Designing a minibinder against a Pseudonocardia YbjN domain protein

The surface this binder covers runs across the strands and loops of a YbjN domain-containing protein from Pseudonocardia and onto its neighbouring helices. The binder is a helical miniprotein of 65 residues.

Target sequence: MGWDEIRELHVEFLAEQGFRPKVDDEGDIHFRYEGRHHFIMESQDDQYFHLLFPNFFPLATETEVEEAALAASAASRATKVAKVYLNPAQDNVSASVELLVGEPADVHAHFLRCLGIIGTATGKFLEEMSSRLAAATPAAG

Starting binder: MRSDYDRRDRYENRLFSRRARSAAALQLFKYAFLYALAGGGDAARSAAEAYFDFLQSDDDDDYYR

All structures and outcomes here are computed predictions, and none has been tested in the laboratory. Each variant is made from, and compared with, the current lead, meaning the best design so far. Substituted residues always belong to the binder, and the partners they touch belong to the target.

1. What does Y5->V + Q27->N + K30->V + Y63->H do to the starting design? Y5 has no steady partner, Q27 and K30 bond to target E64, K30 also meets F57 and P58, and Y63 rests against H30, H37 and F39. The result is a large predicted loss, and the binder can no longer be placed reliably. Shortening both side chains that reach E64 may contribute.

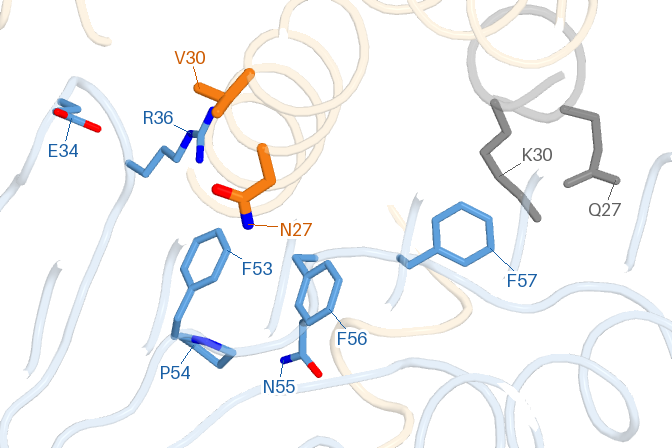
Q27->N + K30->V laid onto the earlier pose near target R36, F53, F56 and F57, with old side chains gray, new ones orange and target residues blue. In every panel, a dashed line is a polar contact in that particular model; only those that persist from model to model count as bonds in the text.

2. How does A38->Q + S46->I + Y64->F fare? A38 grazes target S130, S46 has no steady partner, and Y64 lies against K22 and D24 while hydrogen-bonding to H30. A predicted gain makes this the current lead. Q38 hydrogen-bonds to S130, F64 keeps the tyrosine's neighbours, and I46 stays free. The new bond plausibly helps, though its effect is not isolated.

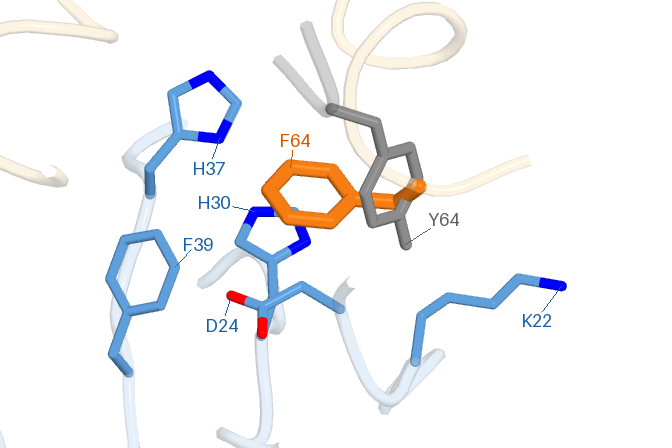
Y64->F near target K22, D24 and H30, with the old binder laid onto the new pose.

3. What follows from Y11->E + Y31->V + R65->L? Y11 hydrogen-bonds to target D24 and D28, Y31 bonds to E64 and touches L133, and R65 is free. The variant brings a predicted loss. The pose shifts, E11 bonds to H50 and Y85 instead, and neither V31 nor L65 holds a contact. The target's acidic patch probably repels glutamate, and losing the Y31 bond may add to the cost.

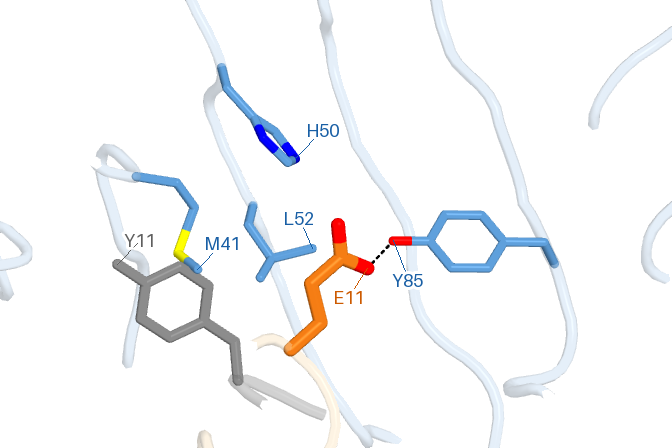
Y11->E near target H50, L52 and Y85, with the old binder laid onto the new pose.

4. R7 forms salt bridges with target D28 and E42, and Q38 bonds to S130, so what comes of R7->I + Q38->Y? The predicted loss is large, with no dependable pose. Isoleucine cannot pair with acids, and tyrosine may fit poorly beside S130; either could be responsible.

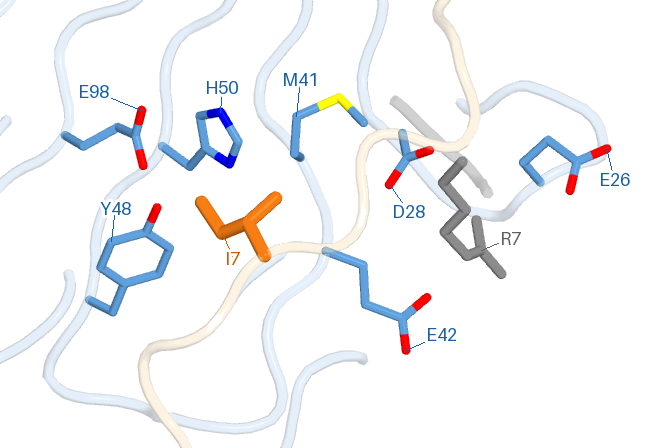
R7->I laid onto the earlier pose near target E26, D28 and E42.

5. What is the effect of Y51->M + L55->I + Q56->L? Y51 bonds to the backbone of target F56, L55 leans on F56 and P58, and Q56 lies along R36 and bonds to the H37 backbone. A large predicted loss follows, leaving the binder's placement uncertain. The new side chains cannot reproduce those backbone bonds, which is a likely cause.

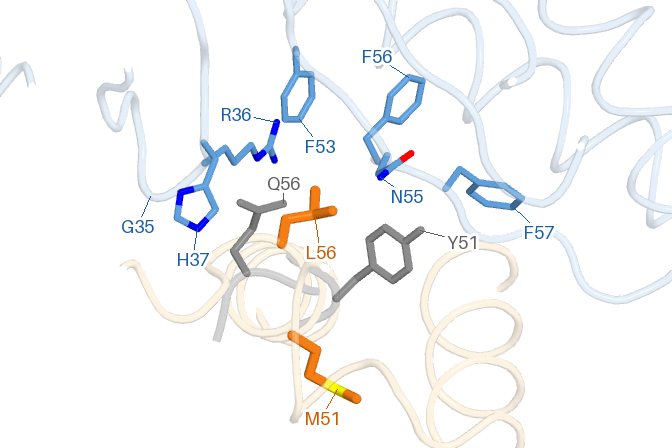
Y51->M + Q56->L near target R36, H37, F56 and F57.

6. How does R8->K + F16->M + Y51->I + Q56->A compare? R8 contacts target H50, L52 and Y85, F16 touches P58, and Y51 and Q56 bond to the target's backbone. This gives a large predicted loss and no trustworthy pose. Removing the polar groups at binder positions 51 and 56 is again a suspect, though the other substitutions may matter.

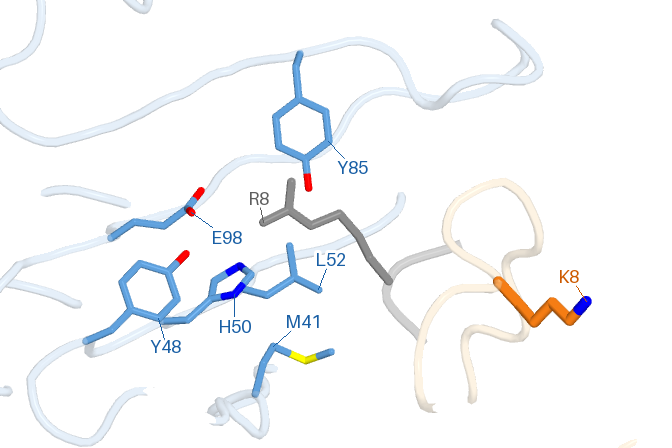
R8->K laid onto the earlier pose near target H50, L52 and Y85.

7. What happens with Y5->R + R8->H + F64->Y? Y5 touches target P88, R8 bonds to H50 beside L52 and Y85, and F64 covers K22, D24 and H30. The prediction is essentially unchanged, and the current lead stays. H8 bonds to Y85 and touches N87, while R5 and Y64 have no steady partners. The histidine's contacts may offset those lost.

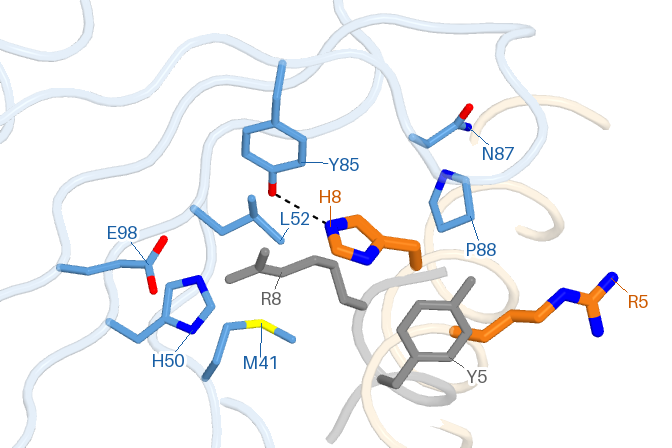
Y5->R + R8->H near target H50, Y85, N87 and P88.

8. Y11 bonds to target D24 and D28, and Y31 to E64, so what does Y11->S + Y31->G do? It produces a predicted loss. S11 only brushes E26, G31 has no partner, and binder R8 and Q27 also lose hydrogen bonds. Both replacements seem too small to reach where the tyrosines do.

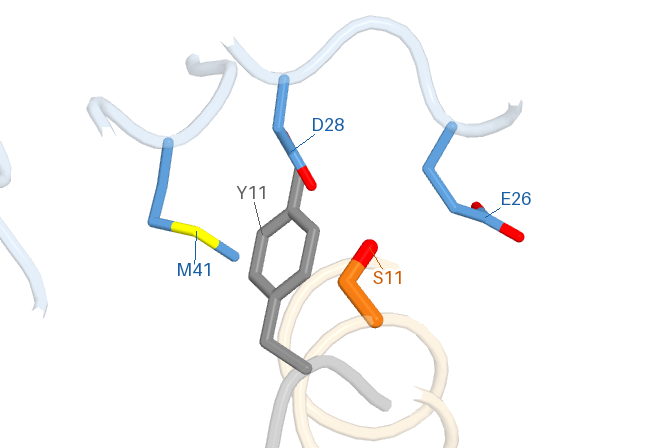
Y11->S near target E26, D28 and M41, with the old binder laid onto the new pose.

9. What about Q38->L + Y51->F, where Q38 bonds to target S130 and Y51 to the F56 backbone? The outcome is a predicted loss. L38 still touches S130 and F51 rests against F57, but both hydrogen bonds are gone. Nonpolar contact appears to be a poor replacement for at least one of them.

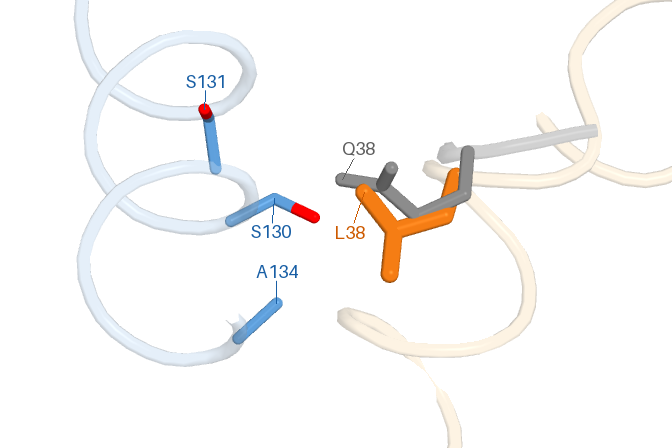
Q38->L near target S130, S131 and A134.

10. How does the design respond to Y31->H + Y51->V + F64->A? Y31 bonds to target E64, Y51 bonds to the F56 backbone, and F64 covers K22, D24 and H30. It suffers a large predicted loss, and no reliable complex emerges. Shrinking aromatic residues at separate sites probably removes too much support at once.

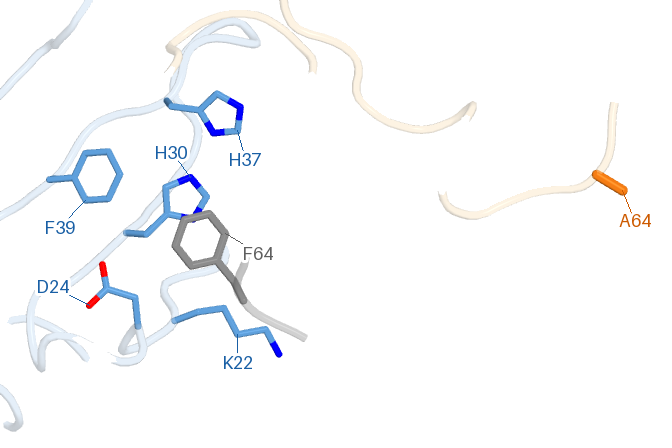
F64->A laid onto the earlier pose near target K22, D24 and H30.

11. What results from Y11->K + F16->Q? Y11 sits among target D24, E26, D28 and F39, and F16 touches P58. The predicted gain is large, and this becomes the current lead. K11 forms salt bridges with those acids while lying against F39 and M41, and Q16 bonds to N92 and the D91 backbone. Charge matching is a likely reason, consistent with the earlier glutamate and serine results, but Q16 may share the credit.

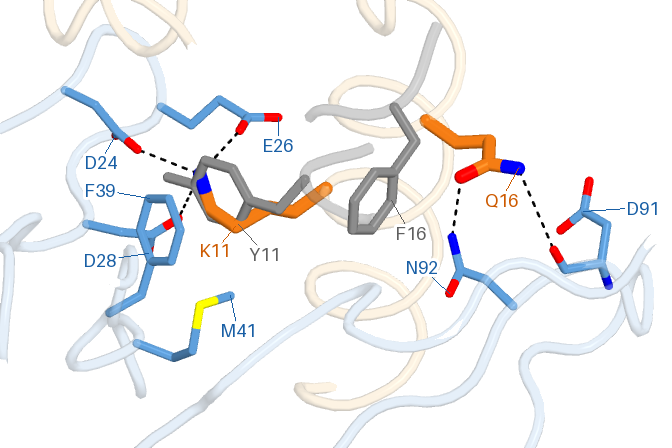
Y11->K + F16->Q near target D24, E26, D28, D91 and N92.

12. Where does Q56->L + F64->Y take the design? Q56 bonds to target R32 and H37 and touches R36, while F64 covers K22 to D24 and H30. A predicted loss results. L56 still meets R36 and H37 but makes no hydrogen bonds, Y64 moves toward H37 and F39, and binder D60 loses its salt bridge to R32. Since F64->Y also appears in the neutral seventh variant, leucine is the likelier cause.

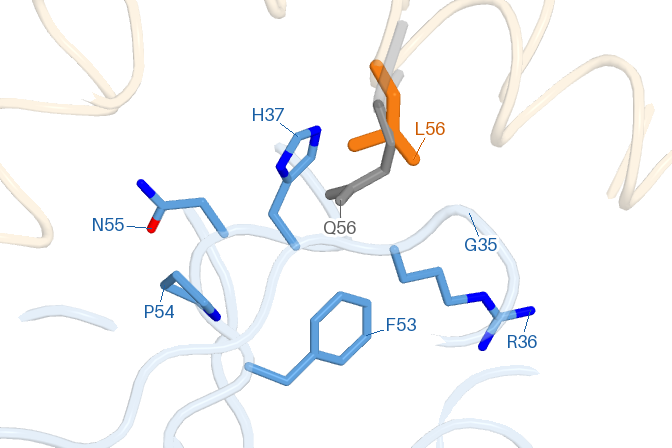
Q56->L near target R36, H37 and F53.

13. What does R8->E + R14->S + L15->S change? R8 lies against target H50, L52 and Y85, R14 pairs with E26, and L15 touches F39 and P54. Here the predicted loss is large. E8 only skims H50 and Y85, and the serines scarcely reach N55. Lost packing and a more negative helix facing an acidic surface probably both contribute.

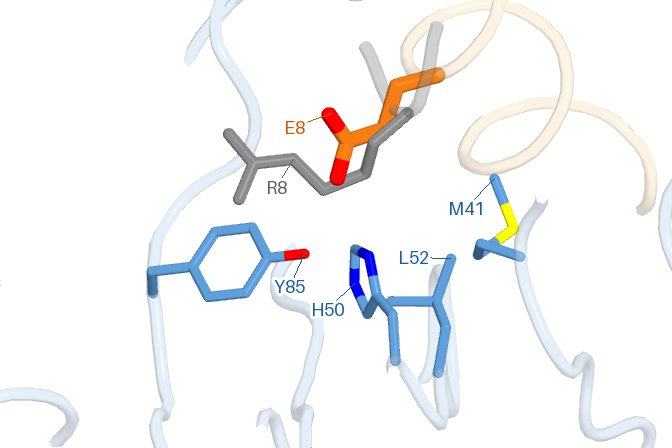
R8->E near target H50, L52 and Y85.

14. How does R7->K + Q56->R turn out? R7 pairs with target D28 and E42, and Q56 bonds to R32 and H37. The variant shows a large predicted loss. K7 keeps the D28 salt bridge but not the one to E42, while R56 bonds to the G35 backbone and comes close to target R32. Repulsion between these arginines is a plausible cost, alongside the missing bridge.

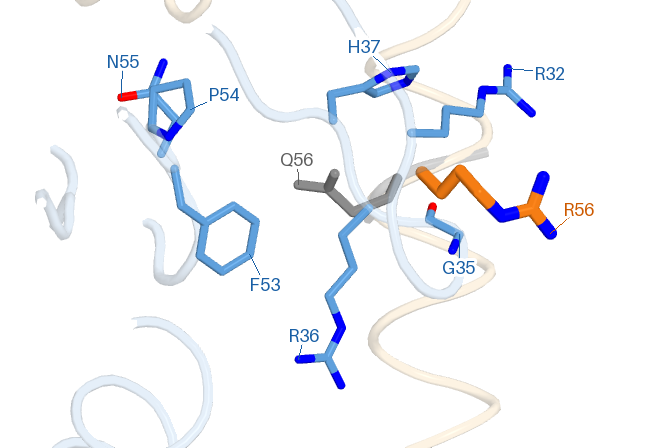
Q56->R near target R32, G35, R36 and H37.

15. What comes of D4->N + R7->Y + D9->E + L15->S? D4 bonds to target S43, R7 pairs with D28 and E42, D9 touches P88, and L15 meets F39 and P54. Together they give a predicted loss. N4 disengages, Y7 bonds to K83 and E98, E9 stays on P88, and S15 bonds to N92. The new bonds apparently do not repay the loss of R7's salt bridges and L15's packing.

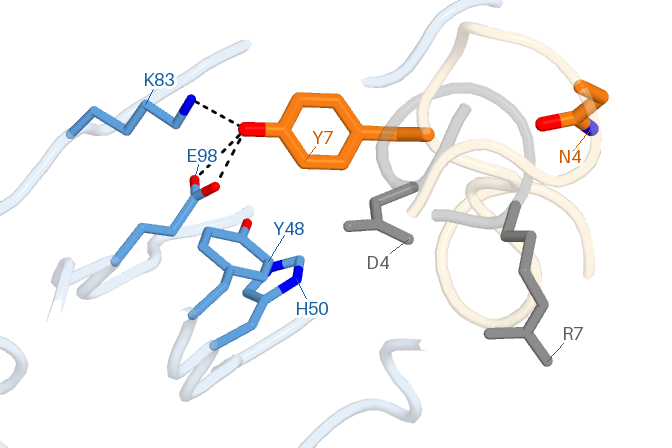
D4->N + R7->Y near target Y48, H50, K83 and E98, with the old binder laid onto the new pose.

16. What does L15->I + R18->I + R19->Q + Q56->H bring? L15 touches target F39 and P54, R18 pairs with D25, R19 grazes P58 and N92, and Q56 bonds to R32 and H37. It brings a predicted gain and becomes the current lead. I15 nestles against H37, P54 and N55, I18 is free, and Q19 bonds to N55 and N92. H56 keeps its main-chain bond to R32, touches F53 and bonds to the backbone of H37, P54 and N55. The richer network around N55 may explain the gain, though no substitution is tested alone.

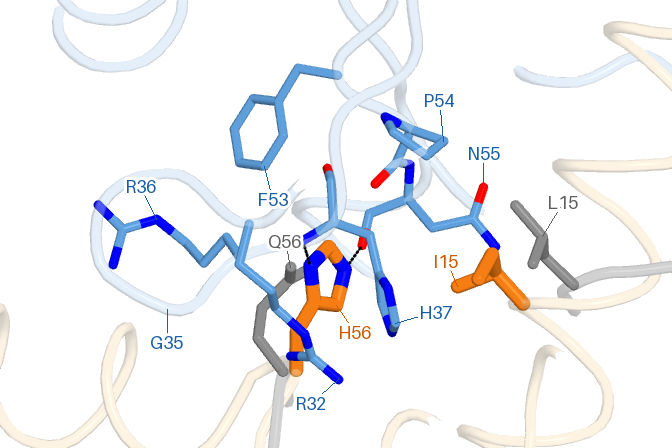
L15->I + Q56->H near target R32, H37, F53, P54 and N55.

The sixteenth variant is the best overall, a large predicted gain over the start with a confidently modelled interface. It carries Y11->K + L15->I + F16->Q + R18->I + R19->Q + A38->Q + S46->I + Q56->H + Y64->F.

Final binder: MRSDYDRRDRKENRIQSIQARSAAALQLFKYAFLYALQGGGDAARIAAEAYFDFLHSDDDDDYFR

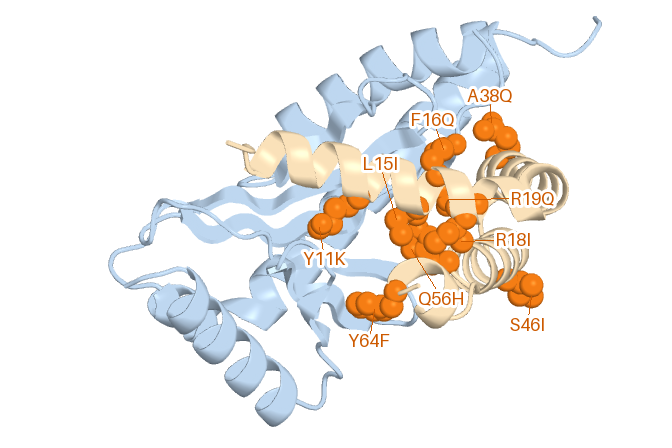
The whole final complex, with the target pale blue, the binder pale orange and side chains that differ from the start as orange spheres.

Because substitutions come in groups, the preferences at single positions are inferences. The predictions favor positive side chains facing the target's acids D24, E26, D28 and E42, especially arginine at binder position 7 and lysine at 11. They also favor a branched hydrophobic residue at 15 against target P54, and glutamines at 16 and 19 bonding to N55 and N92.

Elsewhere, they favor keeping binder K30 and Y31 beside target E64, tyrosine at 51 and histidine or glutamine at 56 for bonds to the target's backbone, and an aromatic ring at 64. Binder F33, L34, L37 and F52, never varied, cover the target helix around L126 and S130. Glutamine at 38 accompanies a gain, although its bond is absent from the final interface.

The predictions argue against acids at binder positions 8 and 11, serine at 11 or 15, nonpolar replacements at 51 or 56, and arginine at 56 beside the target's own R32.